# Nanobody variants against flagellar protein FlaF

The target is flagellar protein FlaF from Breoghania.

Target sequence: MYNQATAAYQKMSQTGVNPRDLEATLLMKAAGKLQNVVDHWDEVSRSELSEQLTYNRRLWTFLLAAVSEADNPLPEAIKLNITNLGVFIMNRTLEVMYKPDPQRLLSLISINRNIAEGLRGRG

Starting nanobody, numbered sequentially rather than by an antibody scheme: QLQLVESGGGLVQAGGSMRLSCAASRNIFGYAMGWHRQAPGKQRELVAKILWDVPDYADSVKGRFTISRDNTKNTVYLQMNSLKVEDTAVYYCAAQGMLNTKDYWGQGTQVTVSS

Predicted starting complex, target first:
Amino acid sequence: MYNQATAAYQKMSQTGVNPRDLEATLLMKAAGKLQNVVDHWDEVSRSELSEQLTYNRRLWTFLLAAVSEADNPLPEAIKLNITNLGVFIMNRTLEVMYKPDPQRLLSLISINRNIAEGLRGRG
Amino acid sequence: QLQLVESGGGLVQAGGSMRLSCAASRNIFGYAMGWHRQAPGKQRELVAKILWDVPDYADSVKGRFTISRDNTKNTVYLQMNSLKVEDTAVYYCAAQGMLNTKDYWGQGTQVTVSS
């Protein structure tokens, strides 16, 4: 346990590749997909909207699973924040799938961008 | 518990190609899958990793190596082209869970590039 924690820390500090960078990249990609739906609202099909919402929902499912693991080392305040945002994301996604509204997508986009910025800033 | 088993290593001449495989015991979709390598006397270094459809590469291998995944087979691949003697190392498959969850490692496979 002690040596494994030291090795993990050294890997993160030595590779030059930020472990959080791929997660932030996916959040920004999901936000971009939703922004494109907003920008082309009158042209986007219901199926296209559902596809981009599903992409983001799947990403947040994995984020929620990660912070729910008992041995996750993130600070509890961060885990709680991600959990609360994830619940909001899931509920808003269902609302927009049921009753499409481009204004309701803006909060999903903003949450993804803010979390991505936070992940890169801590890294 | 996630088990990772590497295969495909061996001896290859400089300039040649080789493909490594990493078979996972469970679904790998929620993990950032990666390859690390350790040459004799050196520290282990990241070579490439992929999360969903987003790859990332060490500068030393960009343009020569390609990471890919086949979720139906729970397998990650590292295609290594234009191999150099300095690519000689033990290559380890790794699975990184999102948001600093537990990492999993394979046992490693030897790649030897002869001049």
């Amino acid at each position: 346990m002690y040596n494994q924690a030291t090795a993990a820390y050294q890997k993160m500090s030595q590779t030059g590749v930020n472990p959080r960078d791929l997660e932030a990249t996916l959040l920004m990609k999901a936000a971009g997909k939703l922004q494109n739906v907003v920008d082309h609202w009158d042209e986007v099909s219901r199926s296209e909207l559902s596809e981009q919402l599903t992409y983001n929902r799947r990403l947040w499912t994995f984020l929620l699973a990660a912070v729910s693991e008992a041995d996750n080392p993130l600070p509890e305040a961060i885990k709680l924040n991600i959990t609360n945002l994830g619940v909001f994301i899931m509920n808003r996604t269902l609302e927009v799938m049921y009753k499409p509204d481009p204004q309701r997508l803006l909060s999903l986009i903003s949450i993804n961008r803010n979390i991505a910025e936070g992940l890169r800033g801590r890294g | 518990q996630l088990q990772l088993v590497e295969s495909g290593g061996g001896l290859v001449q400089a300039g040649g190609s080789m493909r490594l495989s990493c078979a996972a015991s469970r679904n790998i979709f929620g993990y950032a899958m990666g390859w690390h390598r350790q040459a004799p006397g050196k520290q282990r270094e990241l070579v490439a990793k992929i999360l969903w459809d987003v790859p990332d590469y060490a500068d030393s291998v960009k343009g020569r190596f390609t990471i890919s995944r086949d979720n139906t087979k729970n397998t990650v691949y590292l295609q290594m082209n234009s191999l150099k003697v300095e690519d000689t190392a033990v290559y380890y498959c790794a699975a990184q869970g999102m948001l600093n969850t537990k990492d999993y490692w394979g046992q490693g496979t030897q790649v030897t590039v002869s001049s």

All structures and binding effects described here are computed predictions, and none has been measured.

## Trial 1: N100W

Asn100, in the binder's CDR3, forms a hydrogen bond with target Arg20. What happens when tryptophan takes its place?

The variant ranks far worse than the starting design, which remains the reference, the best design so far. No reliable binding arrangement emerges for it. A plausible reason is that the bulky indole ring cannot fit where a small, polar amide sits.

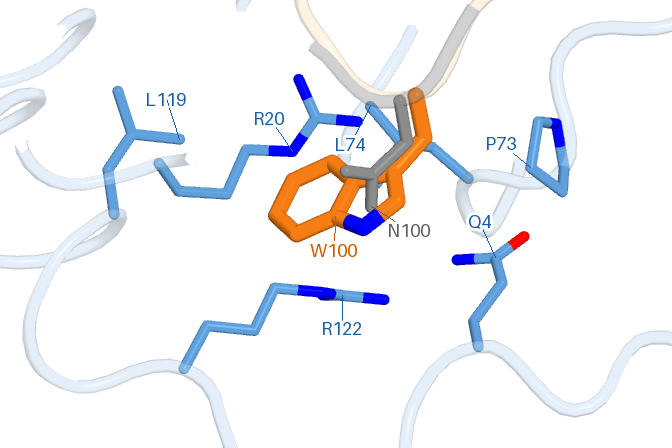
N100W, with the old side chain in gray, the new one in orange and target residues, including Arg20, Pro73 and Leu74, in blue. These views use one predicted model apiece and draw its polar contacts as dashes; a bond that most other predictions lack is treated as absent in the text.

## Trial 2: P55T

Pro55 in CDR2 has no consistent contact with FlaF. Does changing it to threonine matter?

It does: P55T ranks better and joins the reference. Thr55 has no consistent target contact either, so contacts do not explain the gain. Removing proline's backbone constraint may help the loop settle.

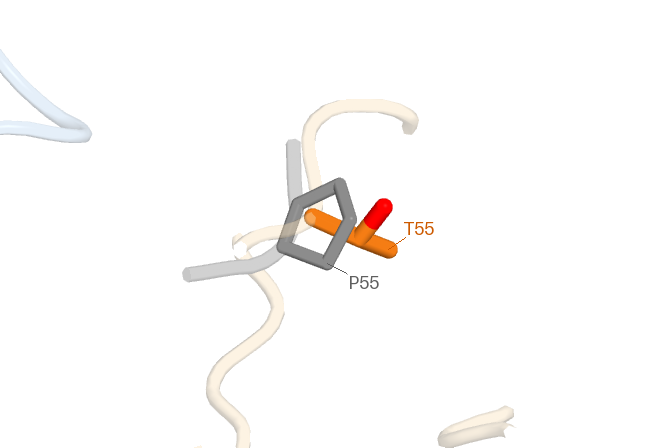
P55T, with no target residue near enough to be drawn.

## Trial 3: L51Y

Leu51 in CDR2 rests against target Leu22, Glu23 and Leu26. How does a tyrosine fare on this stretch of helix?

The variant is expected to be a far weaker binder, and Leu51 stays. The complex can no longer be modelled with confidence. This largely nonpolar patch probably needs leucine's shape, which a flat, hydroxyl-bearing ring cannot reproduce.

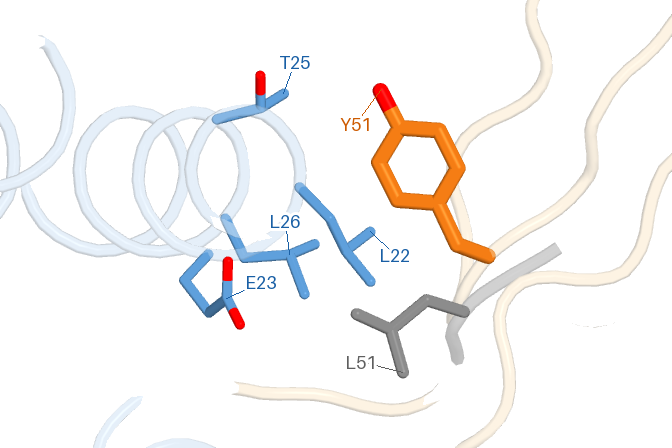
L51Y beside target Leu22, Glu23, Thr25 and Leu26.

## Trial 4: D53A

Asp53 in CDR2 lies against target Lys29, forms a salt bridge with it and hydrogen-bonds to target Tyr55. What does trimming it to alanine do?

D53A is far inferior by the score and is dropped. Its placement on the target becomes uncertain. A methyl group can make neither polar interaction, which probably explains the decline, although this trial cannot tell which one matters more.

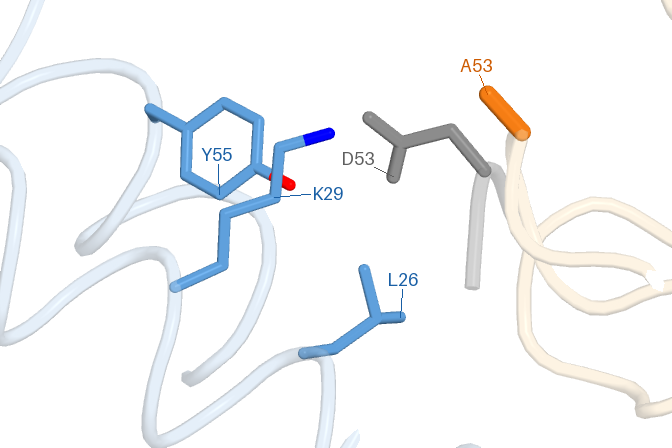
D53A with target Leu26, Lys29 and Tyr55.

## Trial 5: M98Y

Met98 in CDR3 touches target Glu23 and Phe62. How does tyrosine compare?

It ranks worse, so the reference keeps methionine. Tyr98 touches both residues and target Leu63 as well, but binder Asn100 loses its hydrogen bond to target Arg20, and binder Thr101 its contact with target Glu69. The rigid ring seems to fit at the expense of the surrounding loop, whereas flexible methionine can adapt to the space.

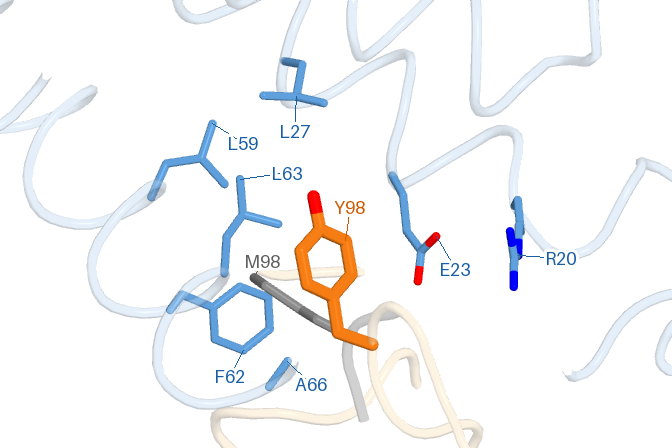
M98Y among target residues including Glu23, Leu59, Phe62 and Leu63.

## Trial 6: G97Q

Gly97 in CDR3 makes a backbone hydrogen bond to target Arg20. What follows from giving it a glutamine side chain?

G97Q is superior by the score and is carried forward with P55T. In place of the old bond, Gln97 leans on target Ala66 and hydrogen-bonds to target Glu69. The binder's His36 and Ala32 gain hydrogen bonds to target Asn18, the latter through the backbone. Binder Asn100 now meets Arg20 through a backbone bond and leaves target Pro73, while binder Thr101 leaves Ala66. The amide's reach to Glu69 probably helps, though the wider rearrangement may contribute too.

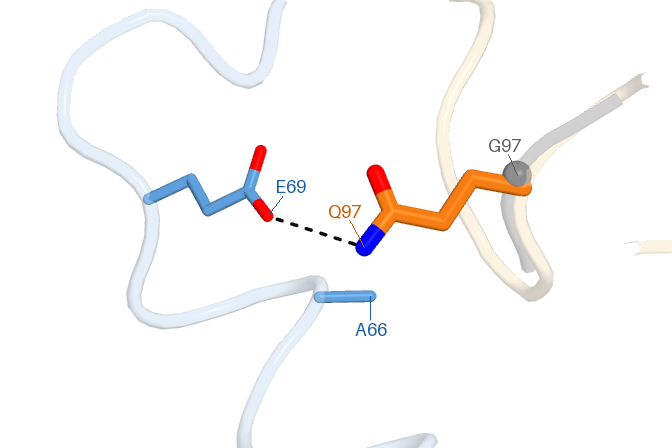
G97Q with target Ala66 and Glu69.

## Trial 7: L51M

Binder Leu51 still sits against target Leu22, Glu23 and Leu26. Can methionine, also nonpolar and similar in size, do the same job?

L51M ranks far worse and is discarded. Met51 touches the same residues, so the contacts offer no explanation. Taken with L51Y, the result suggests that the patch favors leucine's compact, branched shape and that hydrophobicity alone is insufficient.

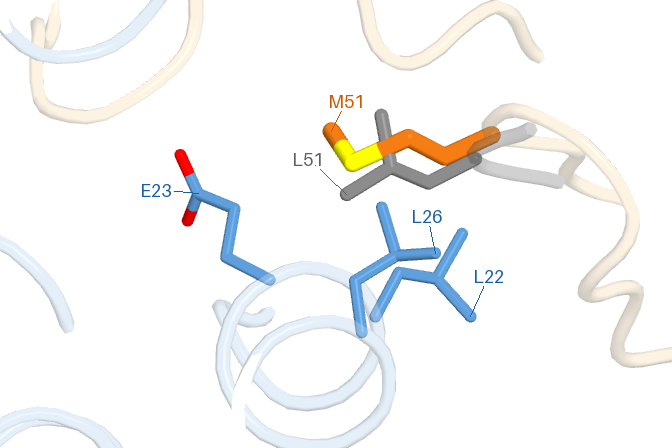
L51M against target Leu22, Glu23 and Leu26.

## Trial 8: D53Q

Binder Asp53 has a salt bridge to target Lys29 and a hydrogen bond to target Tyr55. What if it becomes glutamine, polar but uncharged?

The ranking is about the same, and the reference keeps Asp53. Gln53 retains the bond to Tyr55 without the salt bridge, and binder His36 loses its bond to target Asn18. Given how poorly alanine fares, a polar group that reaches Tyr55 appears to matter more than the charge.

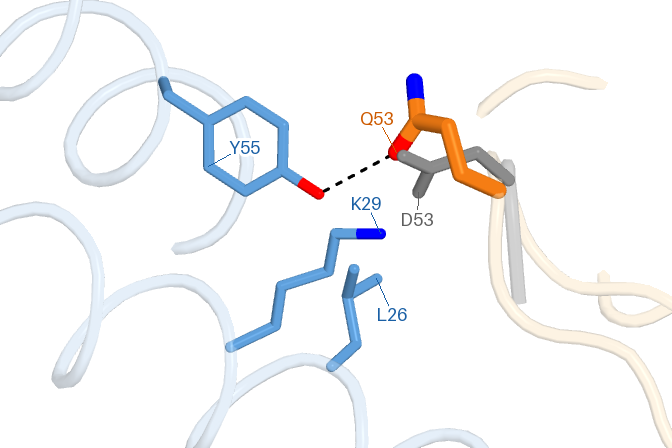
D53Q near target Leu26, Lys29 and Tyr55.

## Trial 9: L99I

Leu99 in CDR3 nestles among target Leu63, Val67 and Ile82, with backbone hydrogen bonds to target Glu23 and Asn72. How does its isomer isoleucine perform?

A far weaker binder is predicted, so Leu99 remains. Ile99 keeps those nonpolar neighbors and adds target Ala66, but its backbone bonds go to target Arg20 and Glu23. The binder's Ala32 and His36 lose their bonds to target Asn18, and its Asp103 loses touch with target Val17. Branching next to the backbone may shift the loop and unsettle the interface beyond it.

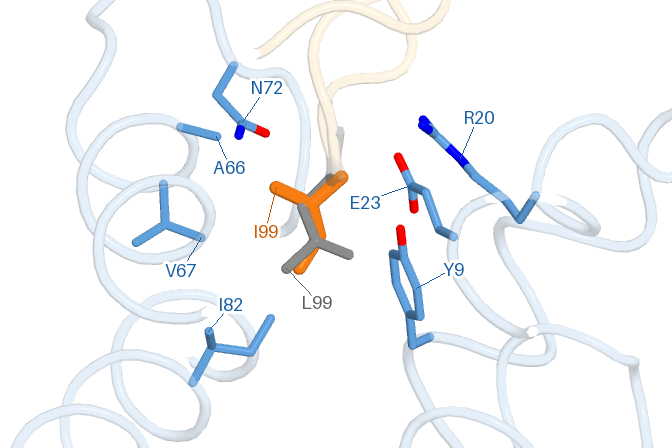
L99I among target residues including Arg20, Glu23, Val67, Asn72 and Ile82.

## Trial 10: L99K

Binder Leu99 has the same nonpolar neighbors and backbone bonds as before. What does lysine do in this position?

L99K is far inferior by the score and is not kept. The prediction gives no dependable pose from which to read contacts. Placing a charged amine among the target's Leu63, Val67 and Ile82 would probably strip it of water with little in return.

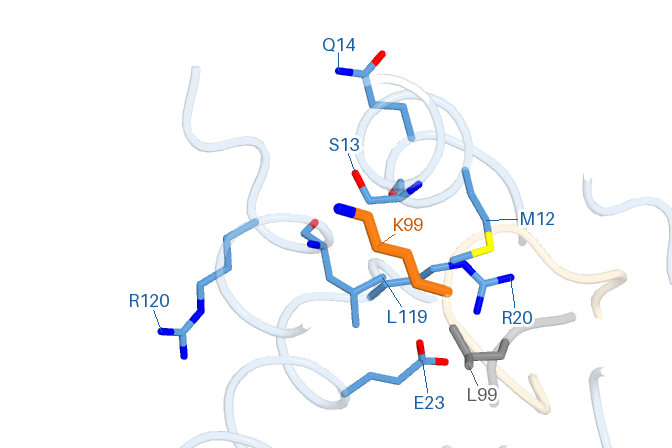
L99K laid onto the reference's pose, with target residues including Arg20, Glu23 and Leu119.

## Trial 11: G34S

Gly34 in CDR1 only grazes target Asn18. Does a serine change anything?

The variant ranks about level with the reference, which stands. Ser34 brushes target Val17, binder Ala32 meets target Pro19, and binder Gln96 meets both. Meanwhile, the bonds from binder Ala32 and His36 to Asn18 disappear, as does binder Asp103's contact with Val17. These gains and losses may simply cancel.

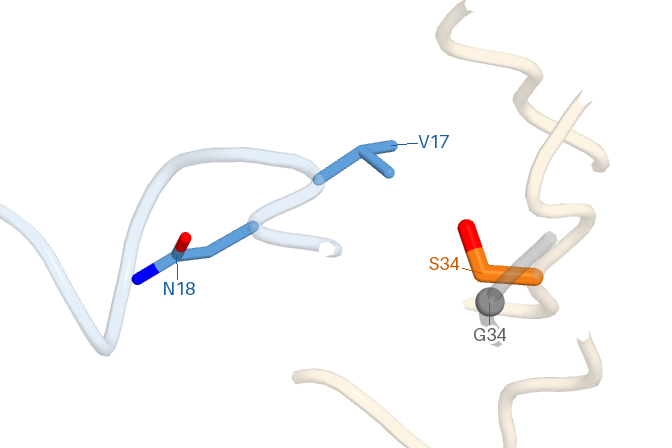
G34S beside target Val17 and Asn18.

## Trial 12: V54I

Val54 in CDR2 contacts target Thr25 and Leu26. What does isoleucine's extra carbon bring?

Predicted binding is essentially unchanged, and Val54 stays. Ile54 touches the same residues, while the binder again loses the Ala32 and His36 bonds to target Asn18 and the Asp103 contact with target Val17. The site seems to have room for the larger side chain without rewarding it.

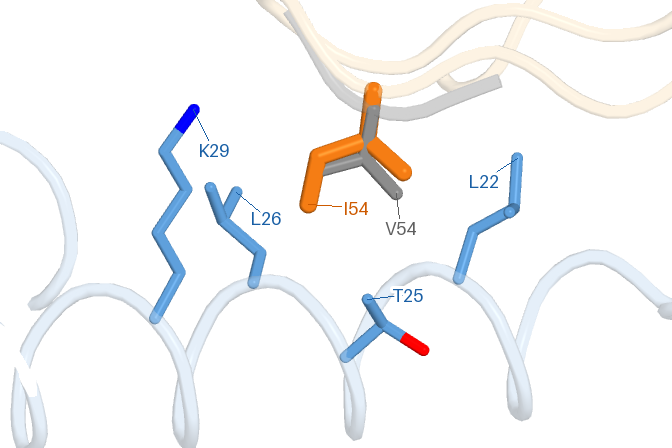
V54I with target Leu22, Thr25, Leu26 and Lys29.

## Trial 13: F29E

Phe29 in CDR1 lies against target Arg58 and Phe62. What comes of exchanging its aromatic ring for negatively charged glutamate?

The variant is expected to be a stronger binder, and F29E joins P55T and G97Q in the reference. Glu29 forms a salt bridge with Arg58 and still touches Phe62. The likely benefit is that a carboxylate complements arginine's positive charge while the side chain preserves some of the original packing.

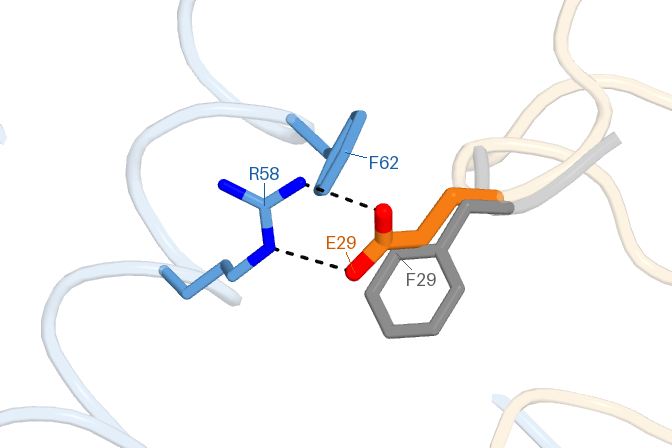
F29E with target Arg58 and Phe62.

## Trial 14: W52F

Trp52 in CDR2 spans target Leu26, Tyr55, Arg58, Leu59 and Phe62. How does the smaller ring of phenylalanine compare?

The two are comparable by the score, so the reference retains tryptophan. Phe52 loses contact with Tyr55 but keeps the rest. A single aromatic ring apparently covers enough of this mostly nonpolar surface.

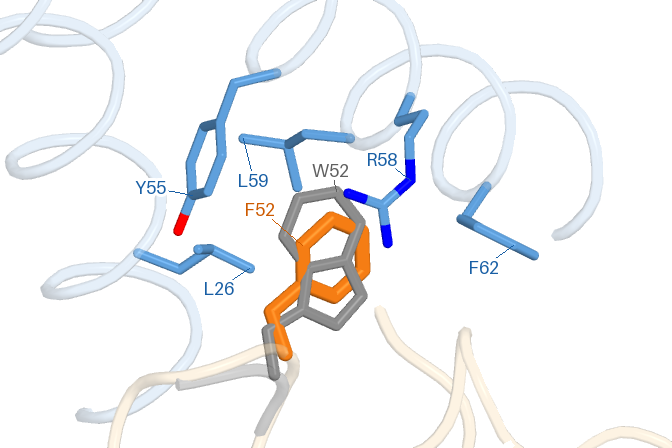
W52F among target Leu26, Tyr55, Arg58, Leu59 and Phe62.

## Trial 15: K102N

Lys102 in CDR3 forms salt bridges with target Glu69 and Asp71 and rests against the latter. What is the effect of a shorter, neutral asparagine?

The ranking hardly moves, and Lys102 is kept. Asn102 has no salt bridges and only a glancing contact with Asp71. The lost contacts would suggest a penalty, but charge pairs on a target loop may contribute little if water competes for them.

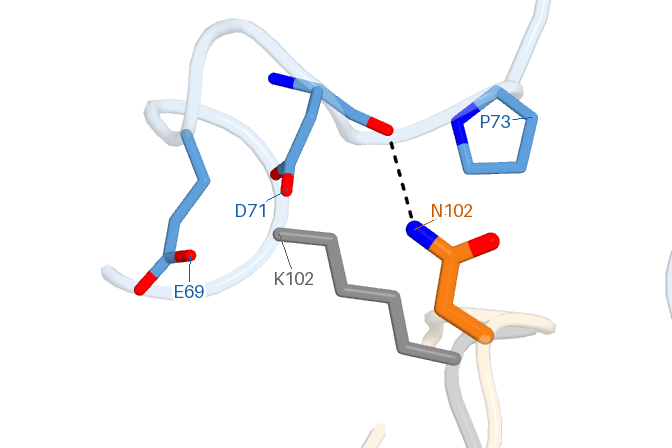
K102N near target Glu69, Asp71 and Pro73.

## Trial 16: A32D

In the current reference, Ala32 in CDR1 has no persistent contact with FlaF. What does aspartate do here?

A32D ranks about the same and is not adopted. Asp32 lightly touches target Pro19 and Leu22, and binder Val54 loses contact with target Leu26. Neither new neighbor offers a complementary charge, which may be why nothing is gained.

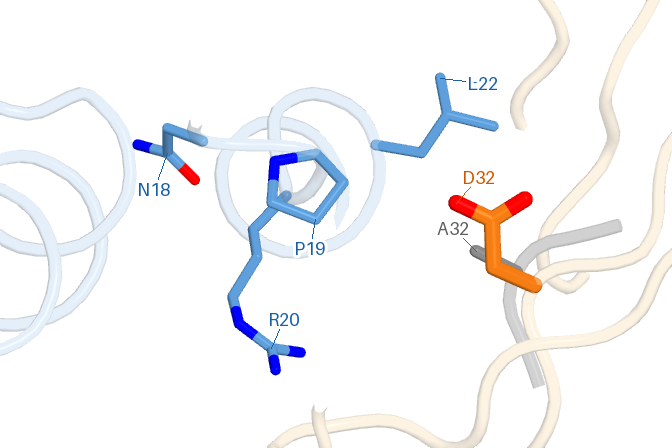
A32D with target Asn18, Pro19, Arg20 and Leu22.

## Trial 17: K49Y

Lys49 in CDR2 forms a salt bridge with target Asp21 and touches target Leu22. How does the design respond to tyrosine?

Expected binding is similar, leaving the reference unchanged. Tyr49 lies against target Val17 and Pro19 instead, and the binder's framework residue Leu46 also reaches Val17. The new nonpolar contacts may offset the lost salt bridge.

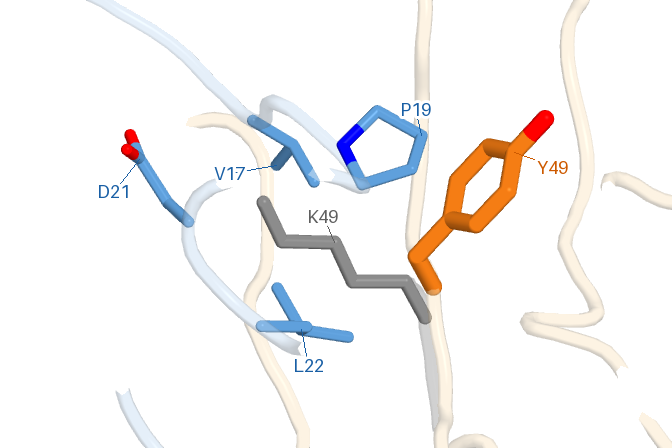
K49Y with target Val17, Pro19, Asp21 and Leu22.

## The final design

The best design overall is the reference from trial 13. It carries the mutations F29E, P55T and G97Q, ranks far better than the start and has a confidently predicted interface.

Final sequence: QLQLVESGGGLVQAGGSMRLSCAASRNIEGYAMGWHRQAPGKQRELVAKILWDVTDYADSVKGRFTISRDNTKNTVYLQMNSLKVEDTAVYYCAAQQMLNTKDYWGQGTQVTVSS

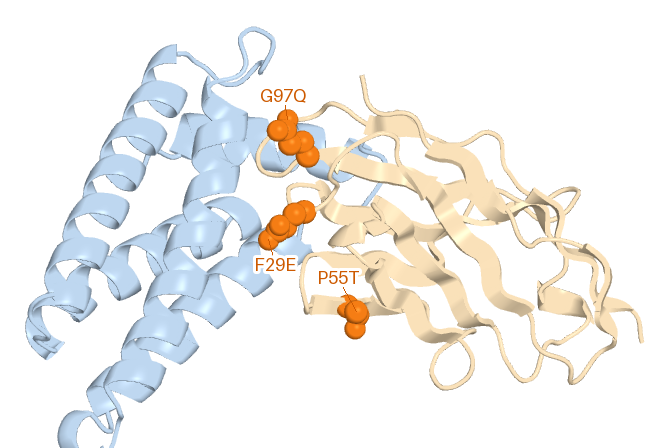
The whole final complex, with FlaF in pale blue, the binder in pale orange and the side chains changed by F29E, P55T and G97Q as orange spheres.

## What FlaF wants from a binder

The predictions favor a closely fitted nonpolar core against FlaF's helices. Binder position 51, on target Leu22 and Leu26, and position 99, by target Leu63 and Leu119, both strongly prefer leucine to the alternatives tried. Position 98 suits methionine better than tyrosine, while position 52 accepts either tryptophan or phenylalanine.

Around that core, they favor polar side chains with specific partners: glutamate at binder position 29 for target Arg58, glutamine at 97 for target Glu69, and aspartate or glutamine at 53 for target Tyr55. Threonine is preferred to proline at 55, perhaps for the loop's shape. Binder positions 32, 34, 49, 54 and 102 each tolerate the one substitution tried, even where it removes a salt bridge.

The predictions argue against tryptophan at 100, alanine at 53, tyrosine at 51 or 98, and lysine at 99. They also discourage seemingly conservative changes to the core leucines, since methionine at 51 and isoleucine at 99 are each expected to weaken binding greatly.